The target is a single-stranded DNA-binding protein from Nitrospira. The site lies across a set of its strands and their adjoining loops, a surface that mixes aromatic and small hydrophobic side chains with arginines and exposed backbone.

Target sequence: MTYAHVELVGRVATTPVCAAVGARRVTNLRVAIDRPIQATRPGHTPPLFLSVCIWDHALDHQLPSLTKGQTVKVTGRLDTRTSAHTGLTYTHVVTDHIELMPPEVHRRAA

The starting design, a 66-residue minibinder: MRIKVKFDDGELMQDFWSYLGSVGEENGYDAGFDISQDEDGALVMSERSYLYYLRFMEIVEKLKNQ

Backbone model:
Amino acid sequence: MTYAHVELVGRVATTPVCAAVGARRVTNLRVAIDRPIQATRPGHTPPLFLSVCIWDHALDHQLPSLTKGQTVKVTGRLDTRTSAHTGLTYTHVVTDHIELMPPEVHRRAA
Amino acid sequence: MRIKVKFDDGELMQDFWSYLGSVGEENGYDAGFDISQDEDGALVMSERSYLYYLRFMEIVEKLKNQ
Repeated sequence: MTYAHVELVGRVATTPVCAAVGARRVTNLRVAIDRPIQATRPGHTPPLFLSVCIWDHALDHQLPSLTKGQTVKVTGRLDTRTSAHTGLTYTHVVTDHIELMPPEVHRRAA
Repeated sequence: MRIKVKFDDGELMQDFWSYLGSVGEENGYDAGFDISQDEDGALVMSERSYLYYLRFMEIVEKLKNQ
């Protein structure tokens, strides 16, 4: 049995954009995830940026408008797509569920 | 200056979005950080982001003509 299920927590790095693909709509965003501090450049470790897509069915049940800067938890599957226009292959997360997280970690879940 | 780019093909727009992700990921930077979308679905971007768009379209045209 093999599968590639993903769970991540990160910040919405870009304003979400919507595209019509065939008869469906997809919302694309970038999520920034903090990376471990690297000794070679203290304080300059860049985030990991991951492409996340949300097909219209998942968006209808899960969230109102997403905005840049919000912290989100995303679960879904890791997948690839190949562009018919360029032949290039891209890896992204196909969303099963997305939810807004509390804005500050100091607050407990009570 | 803000530049507006309208895509008639949603798959091409999604391909451009994916291209920006790959460029940013390699550099630890989000190449599309200043891009927004207007009410007609057009992407609105800076001159810097537009240069990525031009490079992307060069790839499209080169492979399309092969």

All structures and outcomes here are computed, with each verdict coming from a predicted complex and none from an experiment.

At the start, the binder's first helix supplies most of the contacts. Its Trp17 lies among target Thr14, Val17, Asn28, Leu29 and Arg30, and its Asp15 pairs with target Arg81. The binder's second helix rests against target His85 and Thr86, while Gln37, on its second strand, reaches the backbone of target Cys18. Each variant is compared with the baseline, the best design so far, and every replacement is in the binder.

The first variant, Gly28Asp with Val60Thr, registers no change from the baseline in predicted binding. Gly28 only grazes the target, and the aspartate finds no lasting partner. Threonine, about the size of valine, moves the contact at position 60 from target His85 to Thr86. Both positions appear to tolerate a more polar residue, and the starting design stays as the baseline.

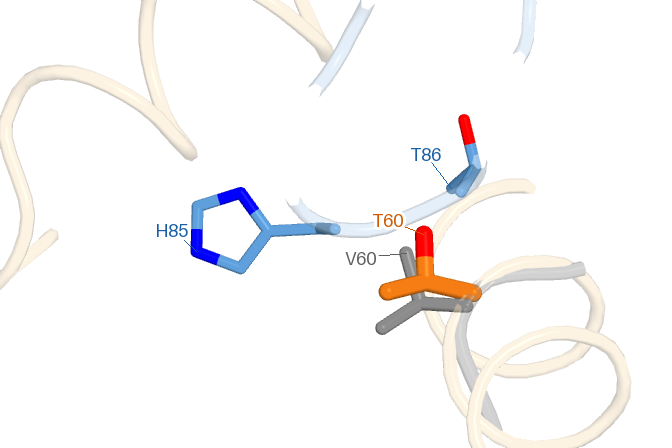
Val60Thr beside target His85 and Thr86, with the old side chain in gray, the new one in orange and target residues in blue. The close-ups each come from a single predicted structure, whose polar contacts are dashed; a bond that most other predictions lack is treated as absent in the text.

Gln37Thr with Leu63Met probably leaves the binder holding the target less tightly, according to the prediction. Gln37 lies against target Val17 and Cys18 and hydrogen-bonds to the Cys18 backbone, whereas the shorter threonine merely brushes Val17. Met63 keeps the contact with target Thr86 and adds His85. The lost reach at position 37 is the likelier cause, though the two replacements are not separated.

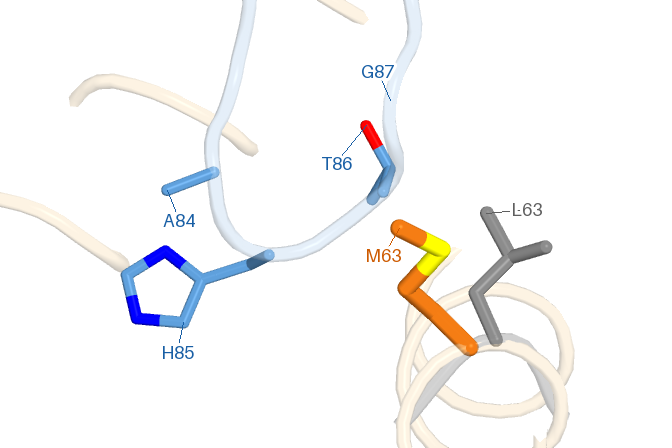
Leu63Met with target Ala84, His85, Thr86 and Gly87.

Asp9Ile with Gln37Trp is predicted to make the design bind far worse. The variant has no reliable placement on the target, so its contacts cannot be read. Isoleucine cannot reproduce the hydrogen bond from Asp9 to target His85, and a bulky indole may not fit where Gln37 meets the target backbone. Either loss could contribute.

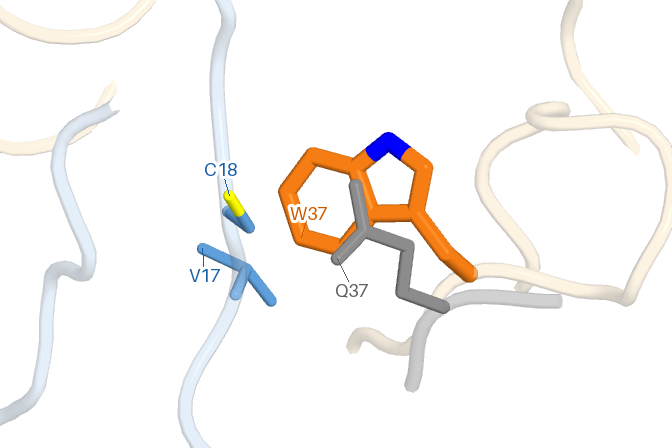
Gln37Trp, laid onto the earlier design's pose, with target Val17 and Cys18.

In this binder, Gly28Trp with Asp30Asn does not appreciably alter predicted binding. The tryptophan finds no steady contact despite its size. Neutralizing binder Asp30 removes its salt bridge to target Arg30 and its contact with Phe49, which suggests that this loop's charge pair contributes little. Neither replacement is kept.

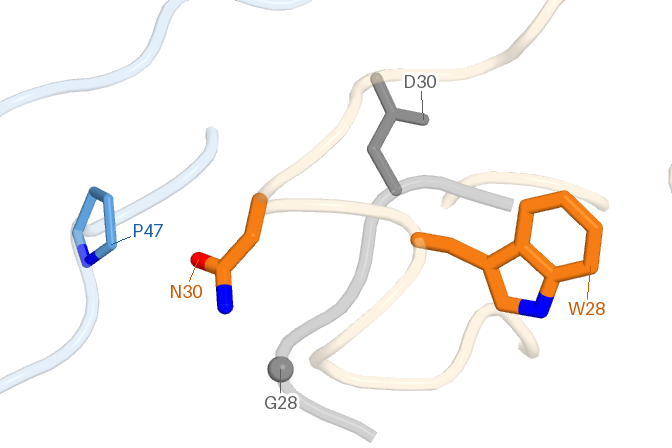
Asp30Asn and Gly28Trp near target Pro47, with the old binder laid onto the new pose.

Between the baseline and the Asp15Met, Tyr29Asp variant, the better predicted binder is the baseline. Asp15 forms a salt bridge with target Arg81 and hydrogen bonds with Ser83 and His85. Methionine has neither the charge nor the oxygens for this, and only leans on His85. Tyr29 gives up no more than a faint contact with target Phe49, so the dismantled polar network is the more plausible explanation.

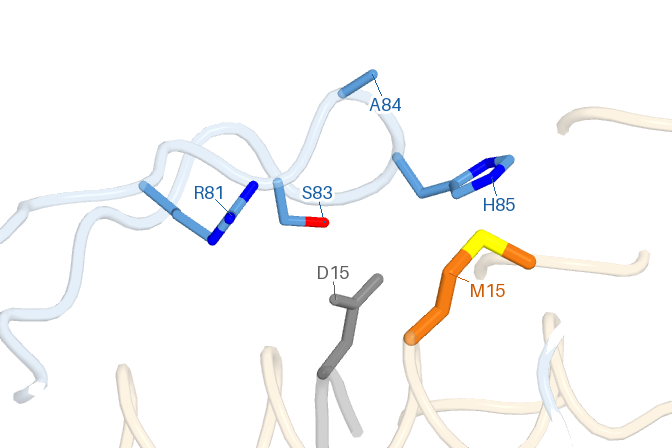
Asp15Met with target Arg81, Ser83, Ala84 and His85.

If the binder takes on Leu20Phe, Phe33Trp and Gln37Glu, its engagement with the target is expected to be impaired. The whole pose shifts. Phe20 has no steady partner, while Trp33 settles against target Ala13, Ala32, Pro47 and Phe49 in place of a backbone hydrogen bond to Lys68. Glu37 leaves target Cys18 for Thr14 and Thr15, and binder Trp17 loses target Val17 and Asn28. The new contacts seem not to repay the displacement of the old ones.

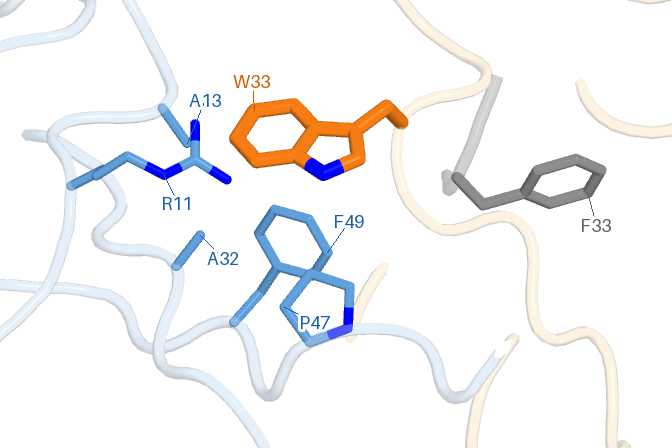
Phe33Trp with target Arg11, Ala13, Ala32, Pro47 and Phe49, the old binder laid onto the new pose.

Glu25Val with Gly28Val is a predicted regression from the baseline. Position 25 touches the target only faintly before and after, and Val28 gains contact with target Ala13, Thr14 and Phe49. Meanwhile binder Trp17 loses both its packing and its backbone hydrogen bond with target Arg30. A better-seated loop may come at the expense of the helix.

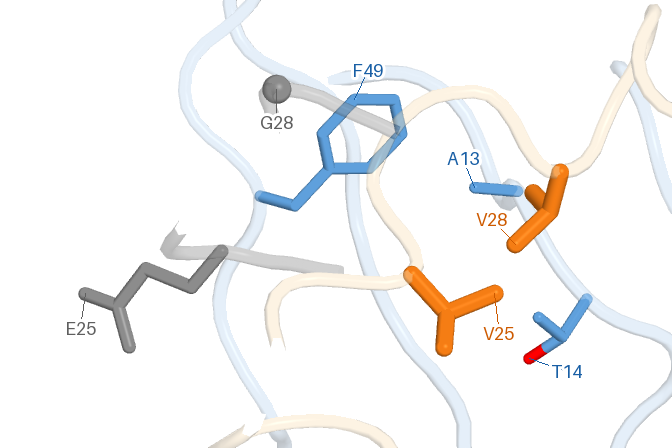
Gly28Val and Glu25Val with target Ala13, Thr14 and Phe49, the old binder laid onto the new pose.

Tyr29Met with Phe56Glu probably leaves the modelled binder attached just as tightly. Met29 drops the tyrosine's faint contact with target Phe49, and Glu56 only skims the target Thr86 on which the phenylalanine rests. Neither aromatic ring appears essential, and the baseline stands.

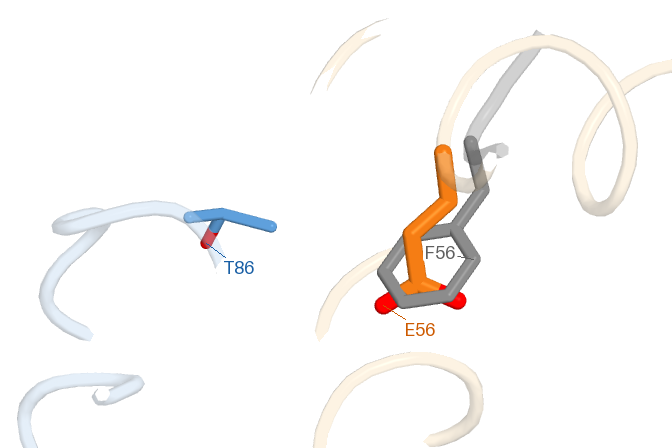
Phe56Glu beside target Thr86.

With Asp15Glu and Gln37His, the design is predicted to bind far worse. No dependable pose emerges. Glutamate keeps the charge but carries it one carbon farther out, perhaps too far for the arrangement of target Arg81, Ser83 and His85. Histidine changes the reach and geometry of the group that meets target Cys18. Both replacements look mild, but both disturb directional bonds, and the blame cannot be divided.

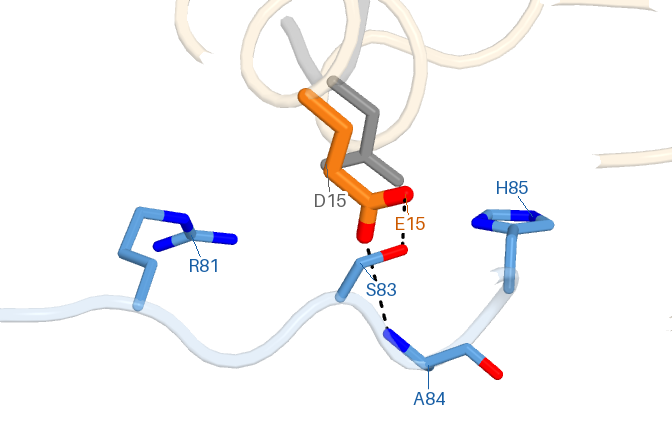
Asp15Glu with target Arg81, Ser83, Ala84 and His85.

Leu12Tyr with Tyr29Trp has no clear effect on computed binding. Tyr12 lies against target His85 as the leucine does, and Trp29 makes fuller contact with target Phe49. Binder Asp15 adds hydrogen bonds to the target backbone at Ala84 and His85, while binder Ser22 and Asp30 lose contacts. The gains and losses may cancel, and the larger rings are not kept.

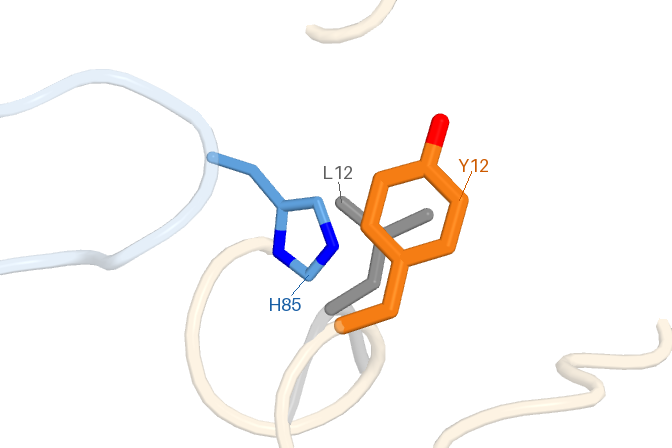
Leu12Tyr beside target His85.

Of the baseline and the Trp17Lys, Ser18Val, Gly28Ile variant, the baseline is predicted to bind better by a wide margin. The variant cannot be placed with confidence. A flexible, charged lysine is a poor substitute for the broad indole of Trp17, particularly beside target Arg30. Valine also cannot make the hydrogen bond from Ser18 to target Arg81. The tryptophan is the leading suspect, but the other two replacements may share the cost.

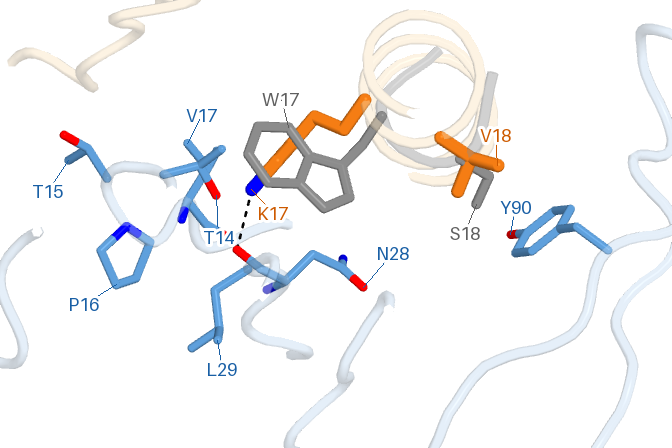
Trp17Lys and Ser18Val with target Thr14, Thr15, Pro16, Val17, Asn28, Leu29 and Tyr90.

Should the binder take on Met13Gln and Asp30Glu, its predicted engagement is enhanced. Gln13 keeps the methionine's contact with target Ala19 and adds a hydrogen bond to the Cys18 backbone, a natural partner for an amide. Glu30 loses the salt bridge to target Arg30, while binder Phe33 gains contact with that arginine and with target Thr14. The new hydrogen bond is a plausible source of the gain, though it is not tested alone. Both replacements enter the baseline.

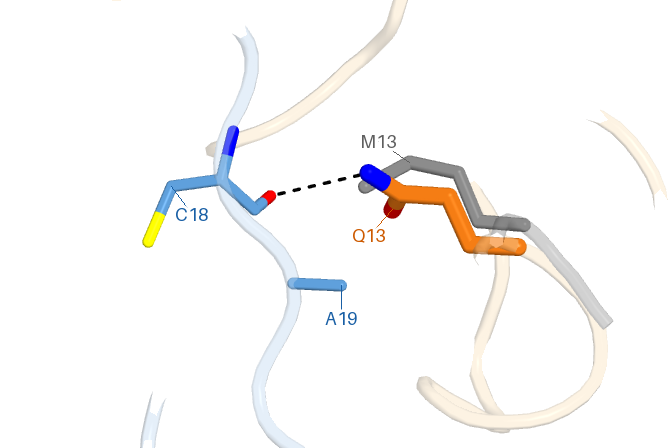
Met13Gln with target Cys18 and Ala19.

Gln14Trp with Ile35Val is a large predicted improvement on this new baseline. Gln14 touches target Val26 and hydrogen-bonds to Asn28. The tryptophan keeps both interactions and spreads across target Val21, Cys53, Trp55, Arg81 and His92. An indole suits such a patch because it offers a wide nonpolar face along with a hydrogen-bond donor. Position 35 stays in marginal contact with target Thr15 and Val17, so the contacts point to Trp14, although the pair is judged together. Both are carried forward.

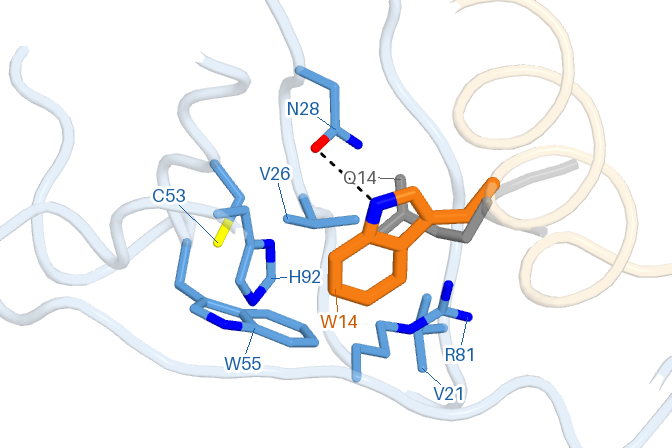
Gln14Trp among target Val21, Val26, Asn28, Cys53, Trp55, Arg81 and His92.

Leu12Ile with Tyr29Lys probably leaves predicted binding as tight as before. Ile12 still meets target His85, and Lys29 takes the tyrosine's place against target Phe49. The hydrogen bond from binder Asp9 to His85 disappears, and binder Gly32 gains a backbone bond with target Arg30. Positions 12 and 29 again look permissive, and the baseline is unchanged.

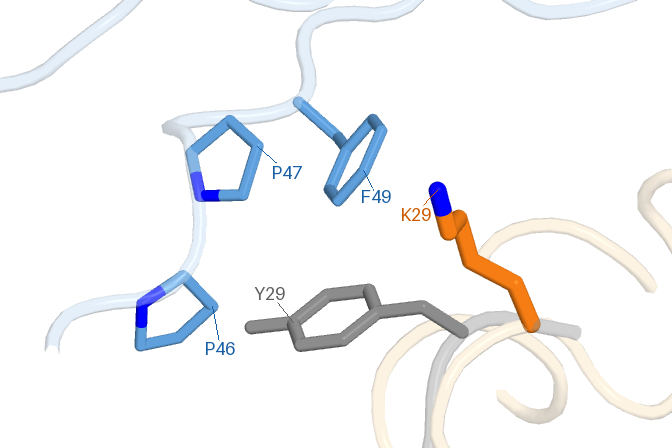
Tyr29Lys with target Pro46, Pro47 and Phe49.

Leu12Ile with Phe33Leu makes the design bind no differently in the prediction. Ile12 again holds target His85, and the Asp9 hydrogen bond is again absent. Leu33 retains target Ala13 and the backbone bond with Lys68 but gives up Thr14, Arg30 and Phe49. The ring's wider coverage therefore seems dispensable, though this variant is not adopted.

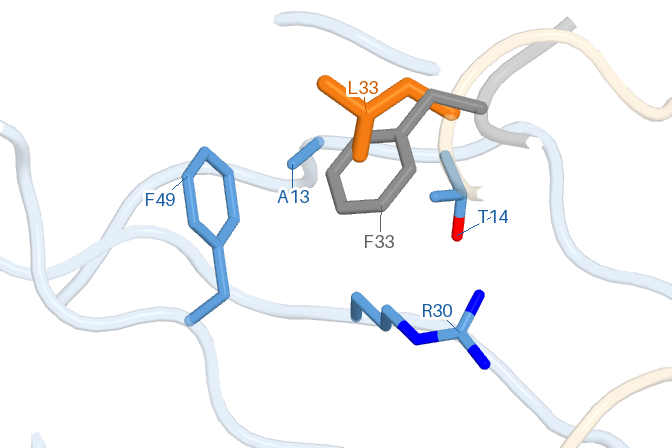
Phe33Leu with target Ala13, Thr14, Arg30 and Phe49.

In this binder, Ser22Asp, Tyr29Asp and Leu63His together boost predicted binding. Where Ser22 only grazes target Tyr90, the aspartate rests against it and forms a salt bridge with target Arg30. His63 keeps the leucine's contact with target Thr86, adds His85 and hydrogen-bonds to the Ala84 backbone. Asp29 lets go of target Phe49, and binder Trp17 and Phe33 lose backbone hydrogen bonds. The new polar interactions presumably outweigh these losses, and all three replacements join the baseline.

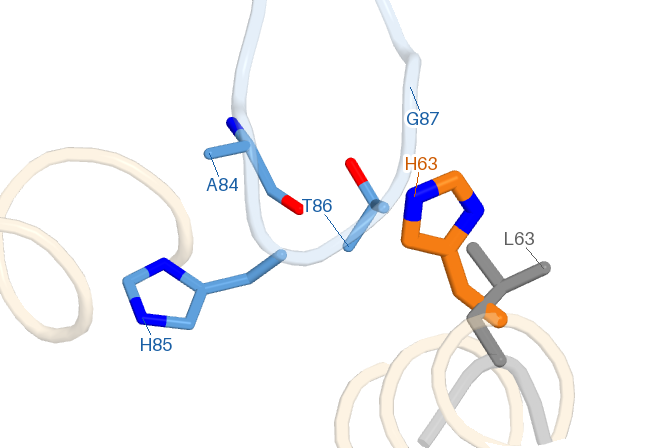
Leu63His with target Ala84, His85, Thr86 and Gly87.

Between that baseline and the Leu43Phe, His63Arg variant, neither is the better predicted binder. Phe43 touches target Val17 just as the leucine does. Arg63 reproduces the histidine's bond to the target Ala84 backbone and its contacts with His85 and Thr86, suggesting that either donor serves here. The baseline is retained.

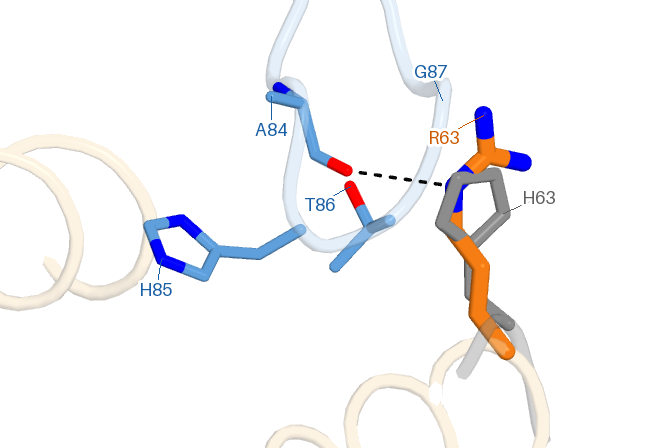
His63Arg with target Ala84, His85, Thr86 and Gly87.

The best design overall carries Met13Gln, Gln14Trp, Ser22Asp, Tyr29Asp, Asp30Glu, Ile35Val and Leu63His. It is predicted to bind far better than the starting design, with a confidently modelled interface.

Its sequence: MRIKVKFDDGELQWDFWSYLGDVGEENGDEAGFDVSQDEDGALVMSERSYLYYLRFMEIVEKHKNQ

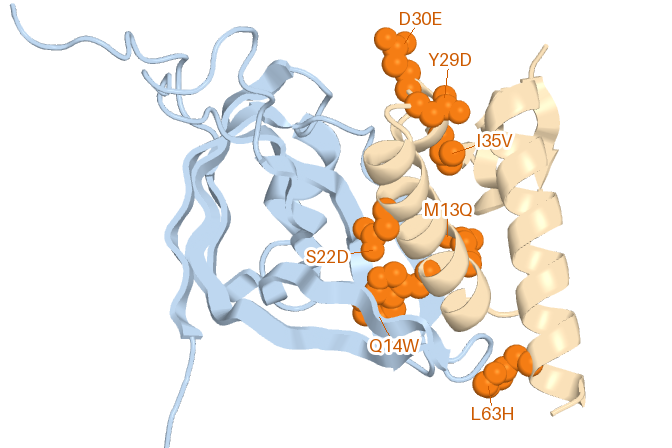
The final complex, with the target in pale blue, the binder in pale orange and the side chains that differ from the start as orange spheres.

The predictions favor a binder whose first helix presents two tryptophans: one at position 14, covering the target patch around Val26, Trp55 and His92, and one at position 17, between target Val17, Asn28 and Arg30. They favor aspartates beside these, at position 15 for target Arg81, Ser83 and His85, and at position 22 for target Arg30. Exposed target backbone is best met by hydrogen-bonding side chains, with glutamines at binder positions 13 and 37 for Cys18, and histidine or arginine at position 63 for Ala84. Because replacements come in groups, these assignments are inferences from contacts.

Binder positions 12, 29, 43, 56 and 60 tolerate the replacements seen in the neutral variants, and extra bulk in the loop from 28 to 33 brings no predicted gain. The changes to avoid are those at Asp15, Trp17 and Gln37, even conservative ones, since every variant that alters any of them is predicted to bind worse.